The target is the sulfur carrier protein ThiS.

Target sequence: MTDTISITLNGERHVLARPTTARDLVSGLVDKDIAVDGTSVDGTRLGIALAVDGEVIRRGKWSDFTLAEGHSVDIVTAVQGG

Starting nanobody, numbered sequentially along the chain: QVQLVESGGGLVQAGGSLRLSCTASGRTSSIFAMAWFRQAPGKERDRVSAISWILGTTWYHDSVKGRFTISRDNAKNTVYLQMNSLKPEDTAVYYCAANTVLGPRNWRDYDYWGQGTQVTVSS

All structures and changes in binding described here are computational predictions, not experimental observations.

## Mutant 1

Changing Trp107 to Asp in the binder's CDR3 decreases predicted affinity. The tryptophan lies against target Gly28 and Asp31, whereas the aspartate makes no lasting contact. A broad ring has given way to a short, negatively charged group, probably a poor match for this acidic part of ThiS. The starting design remains the template.

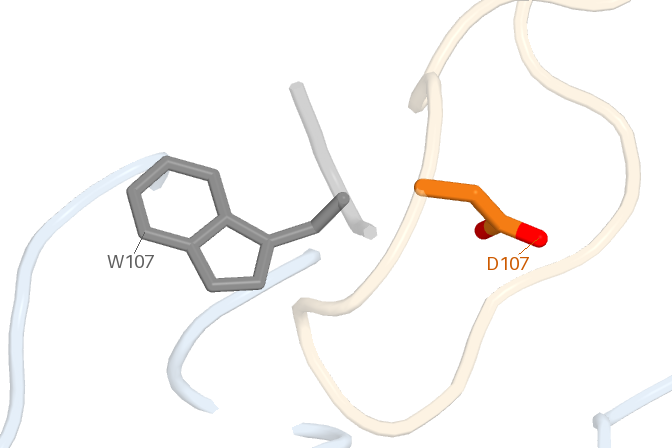
Trp107 to Asp, with the old binder overlaid on the new pose and no target residue near enough to draw; close-ups show old side chains in gray, new ones in orange and target residues in blue. Throughout, dashed lines are the polar contacts of just the one model drawn; the discussion ignores those that don't recur across predictions.

## Mutant 2

Val101 to Phe and Gly103 to Leu, both in CDR3, produce a large predicted loss. In the template, the valine rests on target Val15 and the glycine only grazes target Ala17 and Thr20. The mutant cannot be placed reliably on ThiS, so its contacts are uncertain. The added bulk at either position may crowd the loop. Neither substitution is kept.

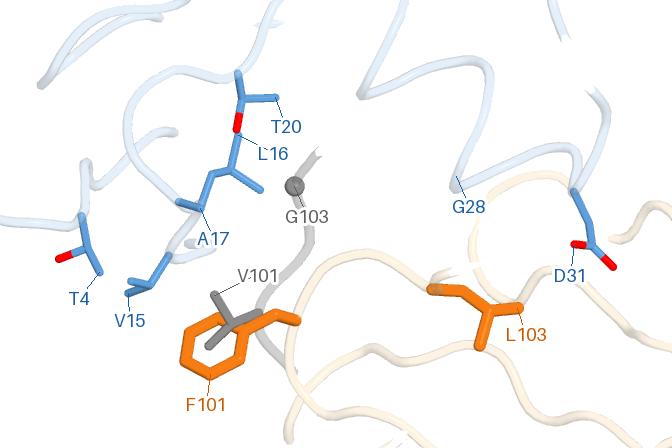
Val101 to Phe and Gly103 to Leu, shown with target residues including Val15, Ala17 and Thr20.

## Mutant 3

With Ser29 to Lys in CDR1 and Trp107 to Leu in CDR3, the modelled interface improves. Lys29 preserves the backbone hydrogen bond to target His14 and also reaches target Glu12, whose charge complements its own. Leu107 lies against target Asp24, in place of the tryptophan's contacts with Gly28 and Asp31. Either substitution could account for the improvement, and both enter the template.

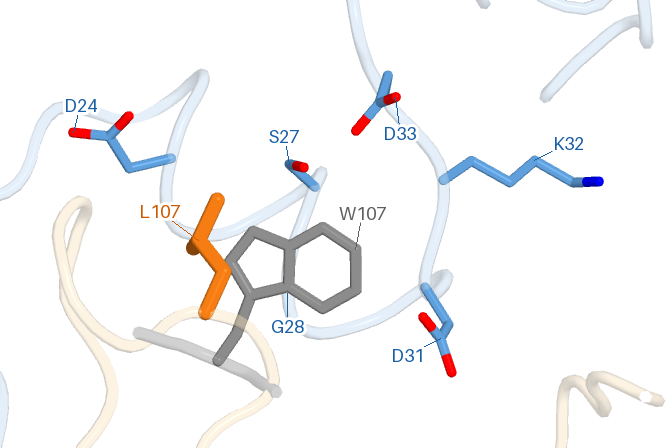
Trp107 to Leu, shown with target residues including Asp24, Gly28 and Asp31.

## Mutant 4

Ala50 to Tyr in CDR2 is predicted to weaken binding. The alanine hardly reaches target Asp31, while the tyrosine presses against it and hydrogen bonds to the target backbone at Gly28 and Leu29. However, binder Trp59 loses its own contact with that aspartate, suggesting that the new ring displaces a useful neighbour. The template keeps Ala50.

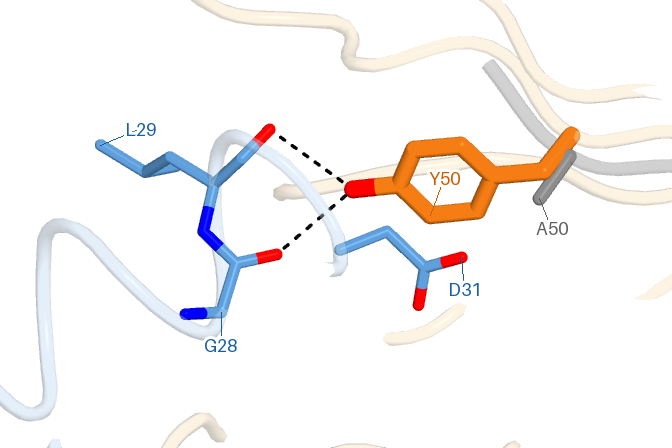
Ala50 to Tyr, shown with target Gly28, Leu29 and Asp31.

## Mutant 5

Predicted affinity decreases when Leu102 in CDR3 is changed to Phe. The leucine forms backbone-to-backbone hydrogen bonds with target Val15 and Ala17, and its side chain meets target Leu25 and Gly28. Phenylalanine retains these contacts and adds target Leu16, Thr20 and Asp24. Yet binder Phe32 loses target Val15, and binder Pro104 loses target Pro19 and Thr20, so the ring appears to fit at its neighbours' expense. Leu102 stays.

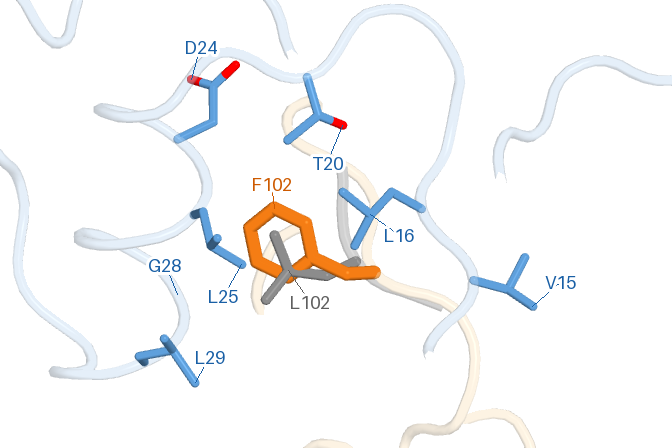
Leu102 to Phe, shown with target residues including Leu16, Thr20, Asp24, Leu25 and Gly28.

## Mutant 6

Combining Thr57 to Ser in CDR2 with Asp109 to Gly in CDR3 is predicted to be advantageous. The threonine hydrogen bonds to the backbone of target Leu29, whereas the serine only brushes target Leu29 and Val30. Position 109 has no stable contact in either form. The contacts therefore do not explain the gain, although removing a negative charge might help against an acidic target. This mutant becomes the template.

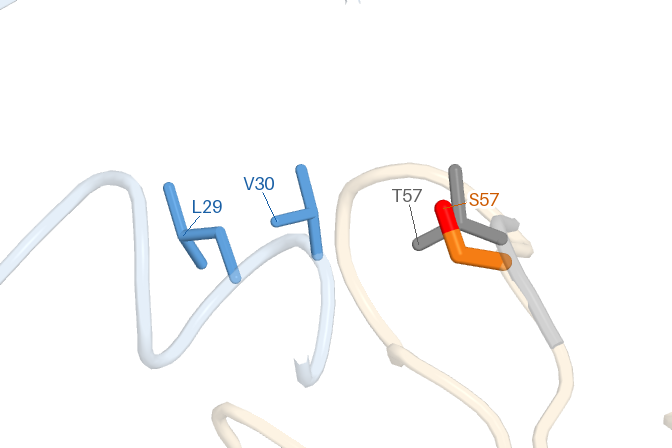
Thr57 to Ser, shown with target Leu29 and Val30.

## Mutant 7

Leu102 to Ile is predicted to be severely damaging. Isoleucine still meets target Leu16, Leu25 and Gly28, and adds target Leu29 and a backbone hydrogen bond to target Thr20, but the backbone pairing with target Val15 disappears. Binder Ile31, Phe32 and Trp59 also lose contacts with target His14, Leu9 and Asp31, respectively. Branching next to the backbone may distort the loop's fit against the target strand. The template is unchanged.

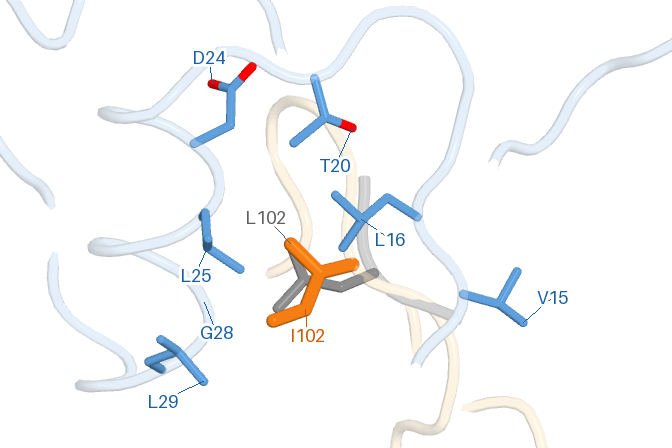
Leu102 to Ile, shown with target residues including Val15, Leu16, Thr20, Leu25 and Leu29.

## Mutant 8

The modelled interface deteriorates sharply with Ser57 to Asn and Leu102 to Tyr. Asn57 hydrogen bonds to the target backbone at Leu29 and Val30. Tyr102 keeps the strand pairing and hydrogen bonds to target Gly28, but gives up the leucine's packing against target Leu16 and Leu25. In CDR1, binder Lys29 loses its salt bridge to target Glu12, and backbone bonds to target His14 vanish. The new polar contacts seem insufficient compensation, and both substitutions are discarded.

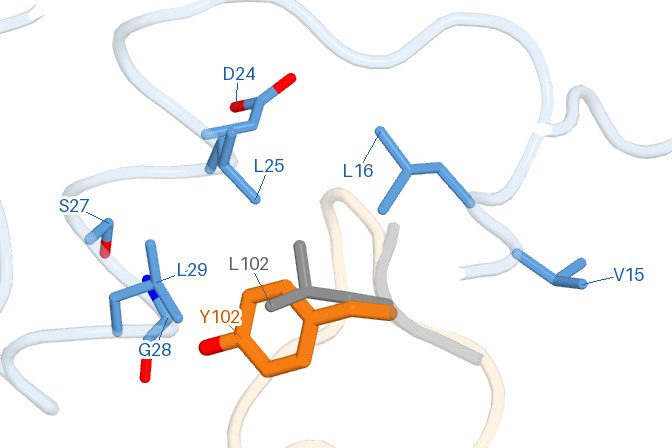
Leu102 to Tyr, shown with target residues including Val15, Leu16, Leu25 and Gly28.

## Mutant 9

Phe32 to Trp in CDR1, together with Leu107 to Asp, is predicted to be tolerated, with essentially no net change. Like phenylalanine, the tryptophan covers target Leu9, His14, Leu16 and Leu29; it also reaches target Leu25 and hydrogen bonds to the backbone of target Val15. Asp107 gives up the leucine's contacts with target Asp24 and Gly28, and the salt bridge from binder Lys29 is lost. A gain at 32 could be masking a loss at 107, but the pair cannot establish this. The template stands.

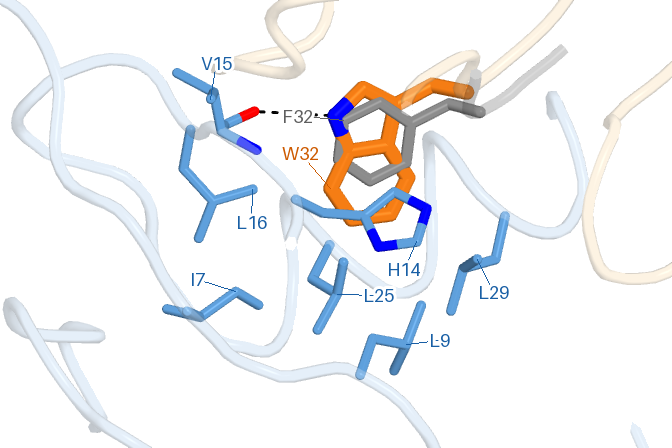
Phe32 to Trp, shown with target residues including Leu9, His14, Val15, Leu16, Leu25 and Leu29.

## Mutant 10

Predicted affinity decreases steeply with Val101 to Leu and Gly103 to Ile. As in mutant 2, no dependable binding arrangement emerges, so the fate of the contacts with target Val15, Ala17 and Thr20 is unclear. Both mutants enlarge the residues flanking binder Leu102, where space may be limited or glycine's flexibility needed. Val101 and Gly103 are retained.

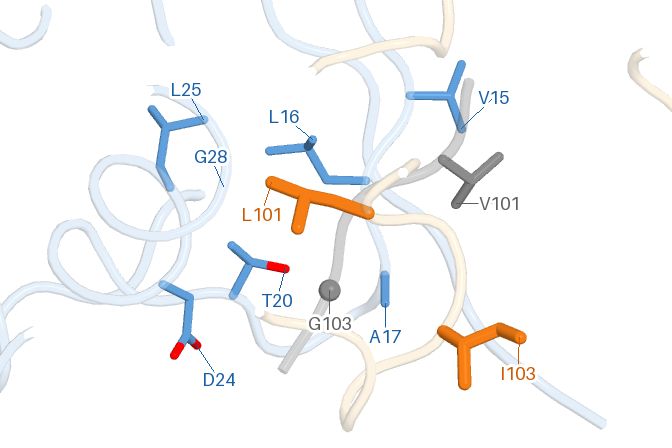
Val101 to Leu and Gly103 to Ile, shown with target residues including Val15, Ala17 and Thr20.

## Mutant 11

Ile54 to Leu in CDR2 and Pro104 to Tyr in CDR3 give a predicted loss. Leu54 keeps the isoleucine's contacts with target Leu9 and Leu29 and adds Asn10 and Ile75. Tyr104, however, only skims target Ala17, whereas proline sits on target Pro19 and Thr20. CDR1 also loses contacts with target His14 and Leu9. Proline's compact, rigid ring may help seat the loop, though either substitution could be responsible. Neither is carried forward.

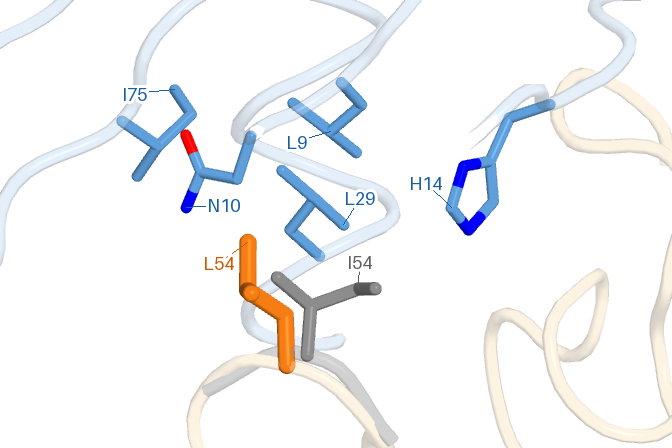
Ile54 to Leu, shown with target Leu9, Asn10, His14, Leu29 and Ile75.

## Mutant 12

Ile31 to Lys in CDR1 and Leu55 to Phe in CDR2 are together predicted to weaken binding. Phe55 extends the leucine's contacts from target Leu29 and Ile75 to Thr77. Lys31 lacks the isoleucine's backbone hydrogen bond to target His14, and nearby binder Lys29 parts from target Glu12 and His14. This loosening of CDR1 may outweigh new contacts elsewhere, including a salt bridge from binder Arg105 to target Asp33. The template remains as it was.

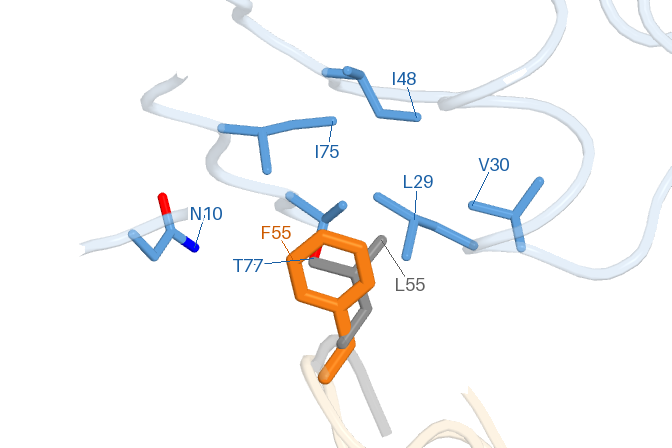
Leu55 to Phe, shown with target residues including Leu29, Ile75 and Thr77.

## Mutant 13

A large predicted loss follows Phe32 to Gln and Arg108 to Ser. Of the target residues under the phenylalanine (Leu9, His14, Val15, Leu16 and Leu29), glutamine touches only His14. In CDR3, the arginine forms salt bridges with target Asp31 and Asp33 and hydrogen bonds with target Ser27 and the Lys32 backbone; serine keeps none of these. Hydrophobic packing and charge pairing are removed together, so their separate costs are unknown. The mutant is set aside.

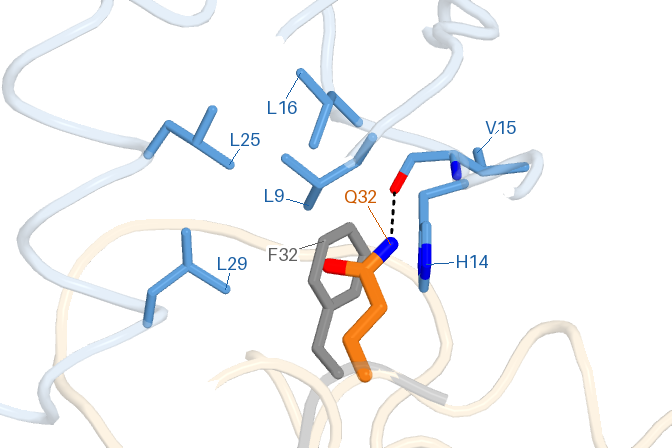
Phe32 to Gln, shown with target residues including Leu9, His14, Val15, Leu16 and Leu29.

## Mutant 14

With Phe32 to Ser and Leu107 to Ser, the modelled interface deteriorates. Neither serine maintains contact with ThiS, probably because each is too short and polar to replace the original packing. The binder shifts position: its CDR3 picks up contacts with target His14, Ala17 and Asp24, while its CDR1 loses those with target Glu12 and His14. The template keeps Phe32 and Leu107.

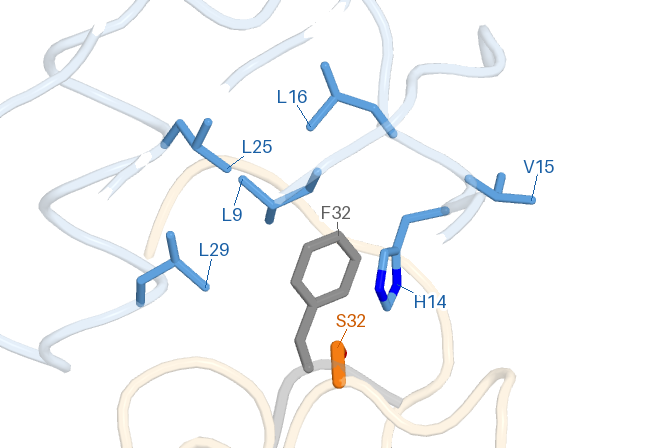
Phe32 to Ser, shown with target residues including Leu9, His14, Val15, Leu16 and Leu29.

## Mutant 15

Trp53 to Met in CDR2 increases predicted affinity. Neither side chain makes a persistent contact with ThiS, so the effect is presumably indirect. Binder Ile54 now meets target His14 and binder Leu55 reaches target Val76, although binder Ile31 loses its backbone bond to target His14. The slimmer, more flexible methionine may let its hydrophobic neighbours settle more closely. Met53 joins the template.

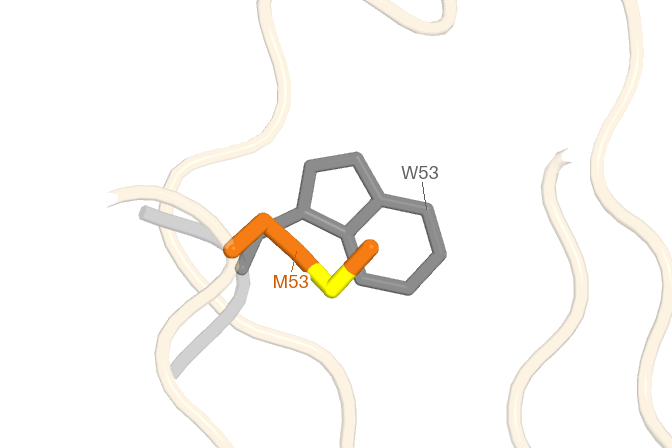
Trp53 to Met, with no target residue near enough to draw.

## Mutant 16

Trp59 to Tyr in CDR2, paired with Val101 to Trp, is predicted to weaken binding greatly. Tyr59 lacks the tryptophan's contact with target Asp31, and Trp101 rests on target Ala17 instead of Val15. Binder Lys29, Phe32 and Leu55 also lose packing against target Glu12, Val15 and Val76, respectively. The result is consistent with limited room at 101, but the change at 59 may contribute too. Both substitutions are dropped.

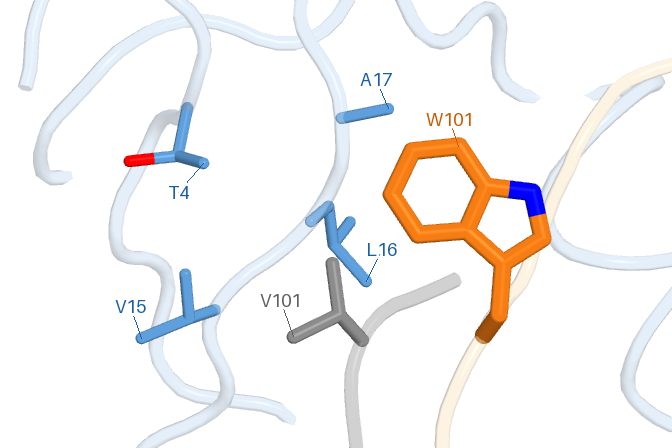
Val101 to Trp, shown with target Thr4, Val15, Leu16 and Ala17.

## Mutant 17

Leu102 to Phe, made in the current template, is predicted to be severely damaging. As in mutant 5, the backbone pairing survives and the ring adds contacts with target Thr20 and Asp24. Here binder Pro104 loses target Thr20, and binder Leu107 loses target Asp24 and Gly28. The ring again appears to take over surface that its neighbours were using. The template retains leucine.

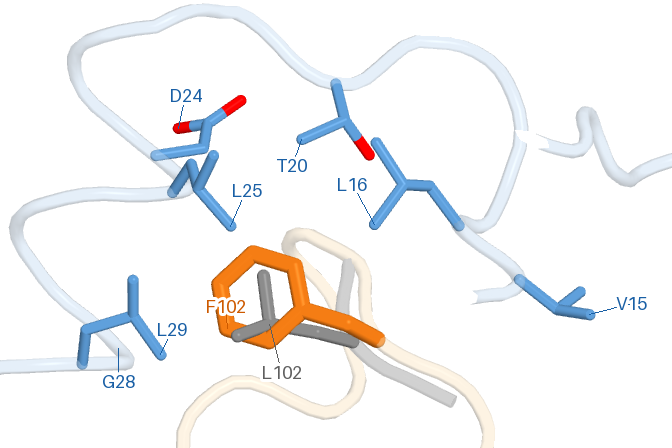
Leu102 to Phe, shown with target residues including Leu16, Thr20, Asp24, Leu25 and Gly28.

## The resulting design

Mutant 15 is the best design overall, with a confidently modelled interface and a large predicted gain over the starting nanobody. It carries Ser29 to Lys, Trp53 to Met, Thr57 to Ser, Trp107 to Leu and Asp109 to Gly.

Final sequence: QVQLVESGGGLVQAGGSLRLSCTASGRTKSIFAMAWFRQAPGKERDRVSAISMILGSTWYHDSVKGRFTISRDNAKNTVYLQMNSLKPEDTAVYYCAANTVLGPRNLRGYDYWGQGTQVTVSS

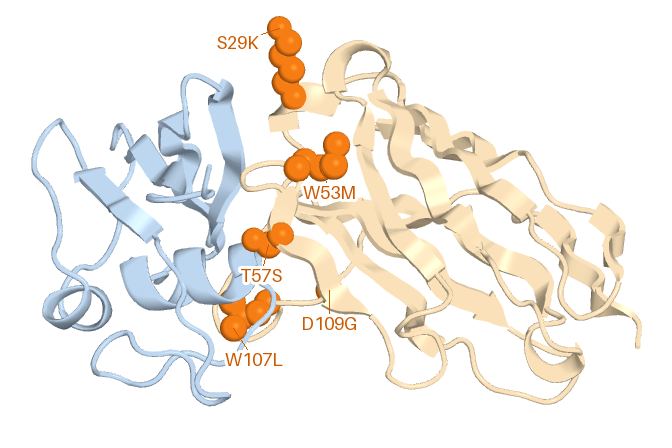
The whole final complex, with ThiS in pale blue, the binder in pale orange and side chains that differ from the start as orange spheres.

## What ThiS wants from a binder

The predictions favor hydrophobic coverage of the target surface formed by Leu9, Val15, Leu16, Leu25 and Leu29. Binder position 102 suits leucine, which packs there while its backbone pairs with target Val15 and Ala17; both Phe and Ile fare worse. Position 32 suits an aromatic ring, with Phe retained and Trp a possible alternative. Binder Ile54 and Leu55 extend the hydrophobic contact toward target Ile75, while Pro104 and Leu107 lie against target Thr20 and Asp24.

Around this core, the favored design pairs positive charges with acidic target residues: binder Lys29 with Glu12, framework Arg47 with Asp31, and Arg108 with Asp31 and Asp33. Binder Trp59 also covers target Asp31, Ser52 hydrogen bonds to the target backbone at Leu29, and methionine is preferred to tryptophan at 53.

The predictions argue against tyrosine at 50 and aspartate in place of Trp107. With less certainty, because the substitutions come in pairs, they also discourage polar residues at 32 and added bulk at 101, 103 and 104. Above all, they caution against a side chain that gains contacts of its own while its neighbours lose theirs.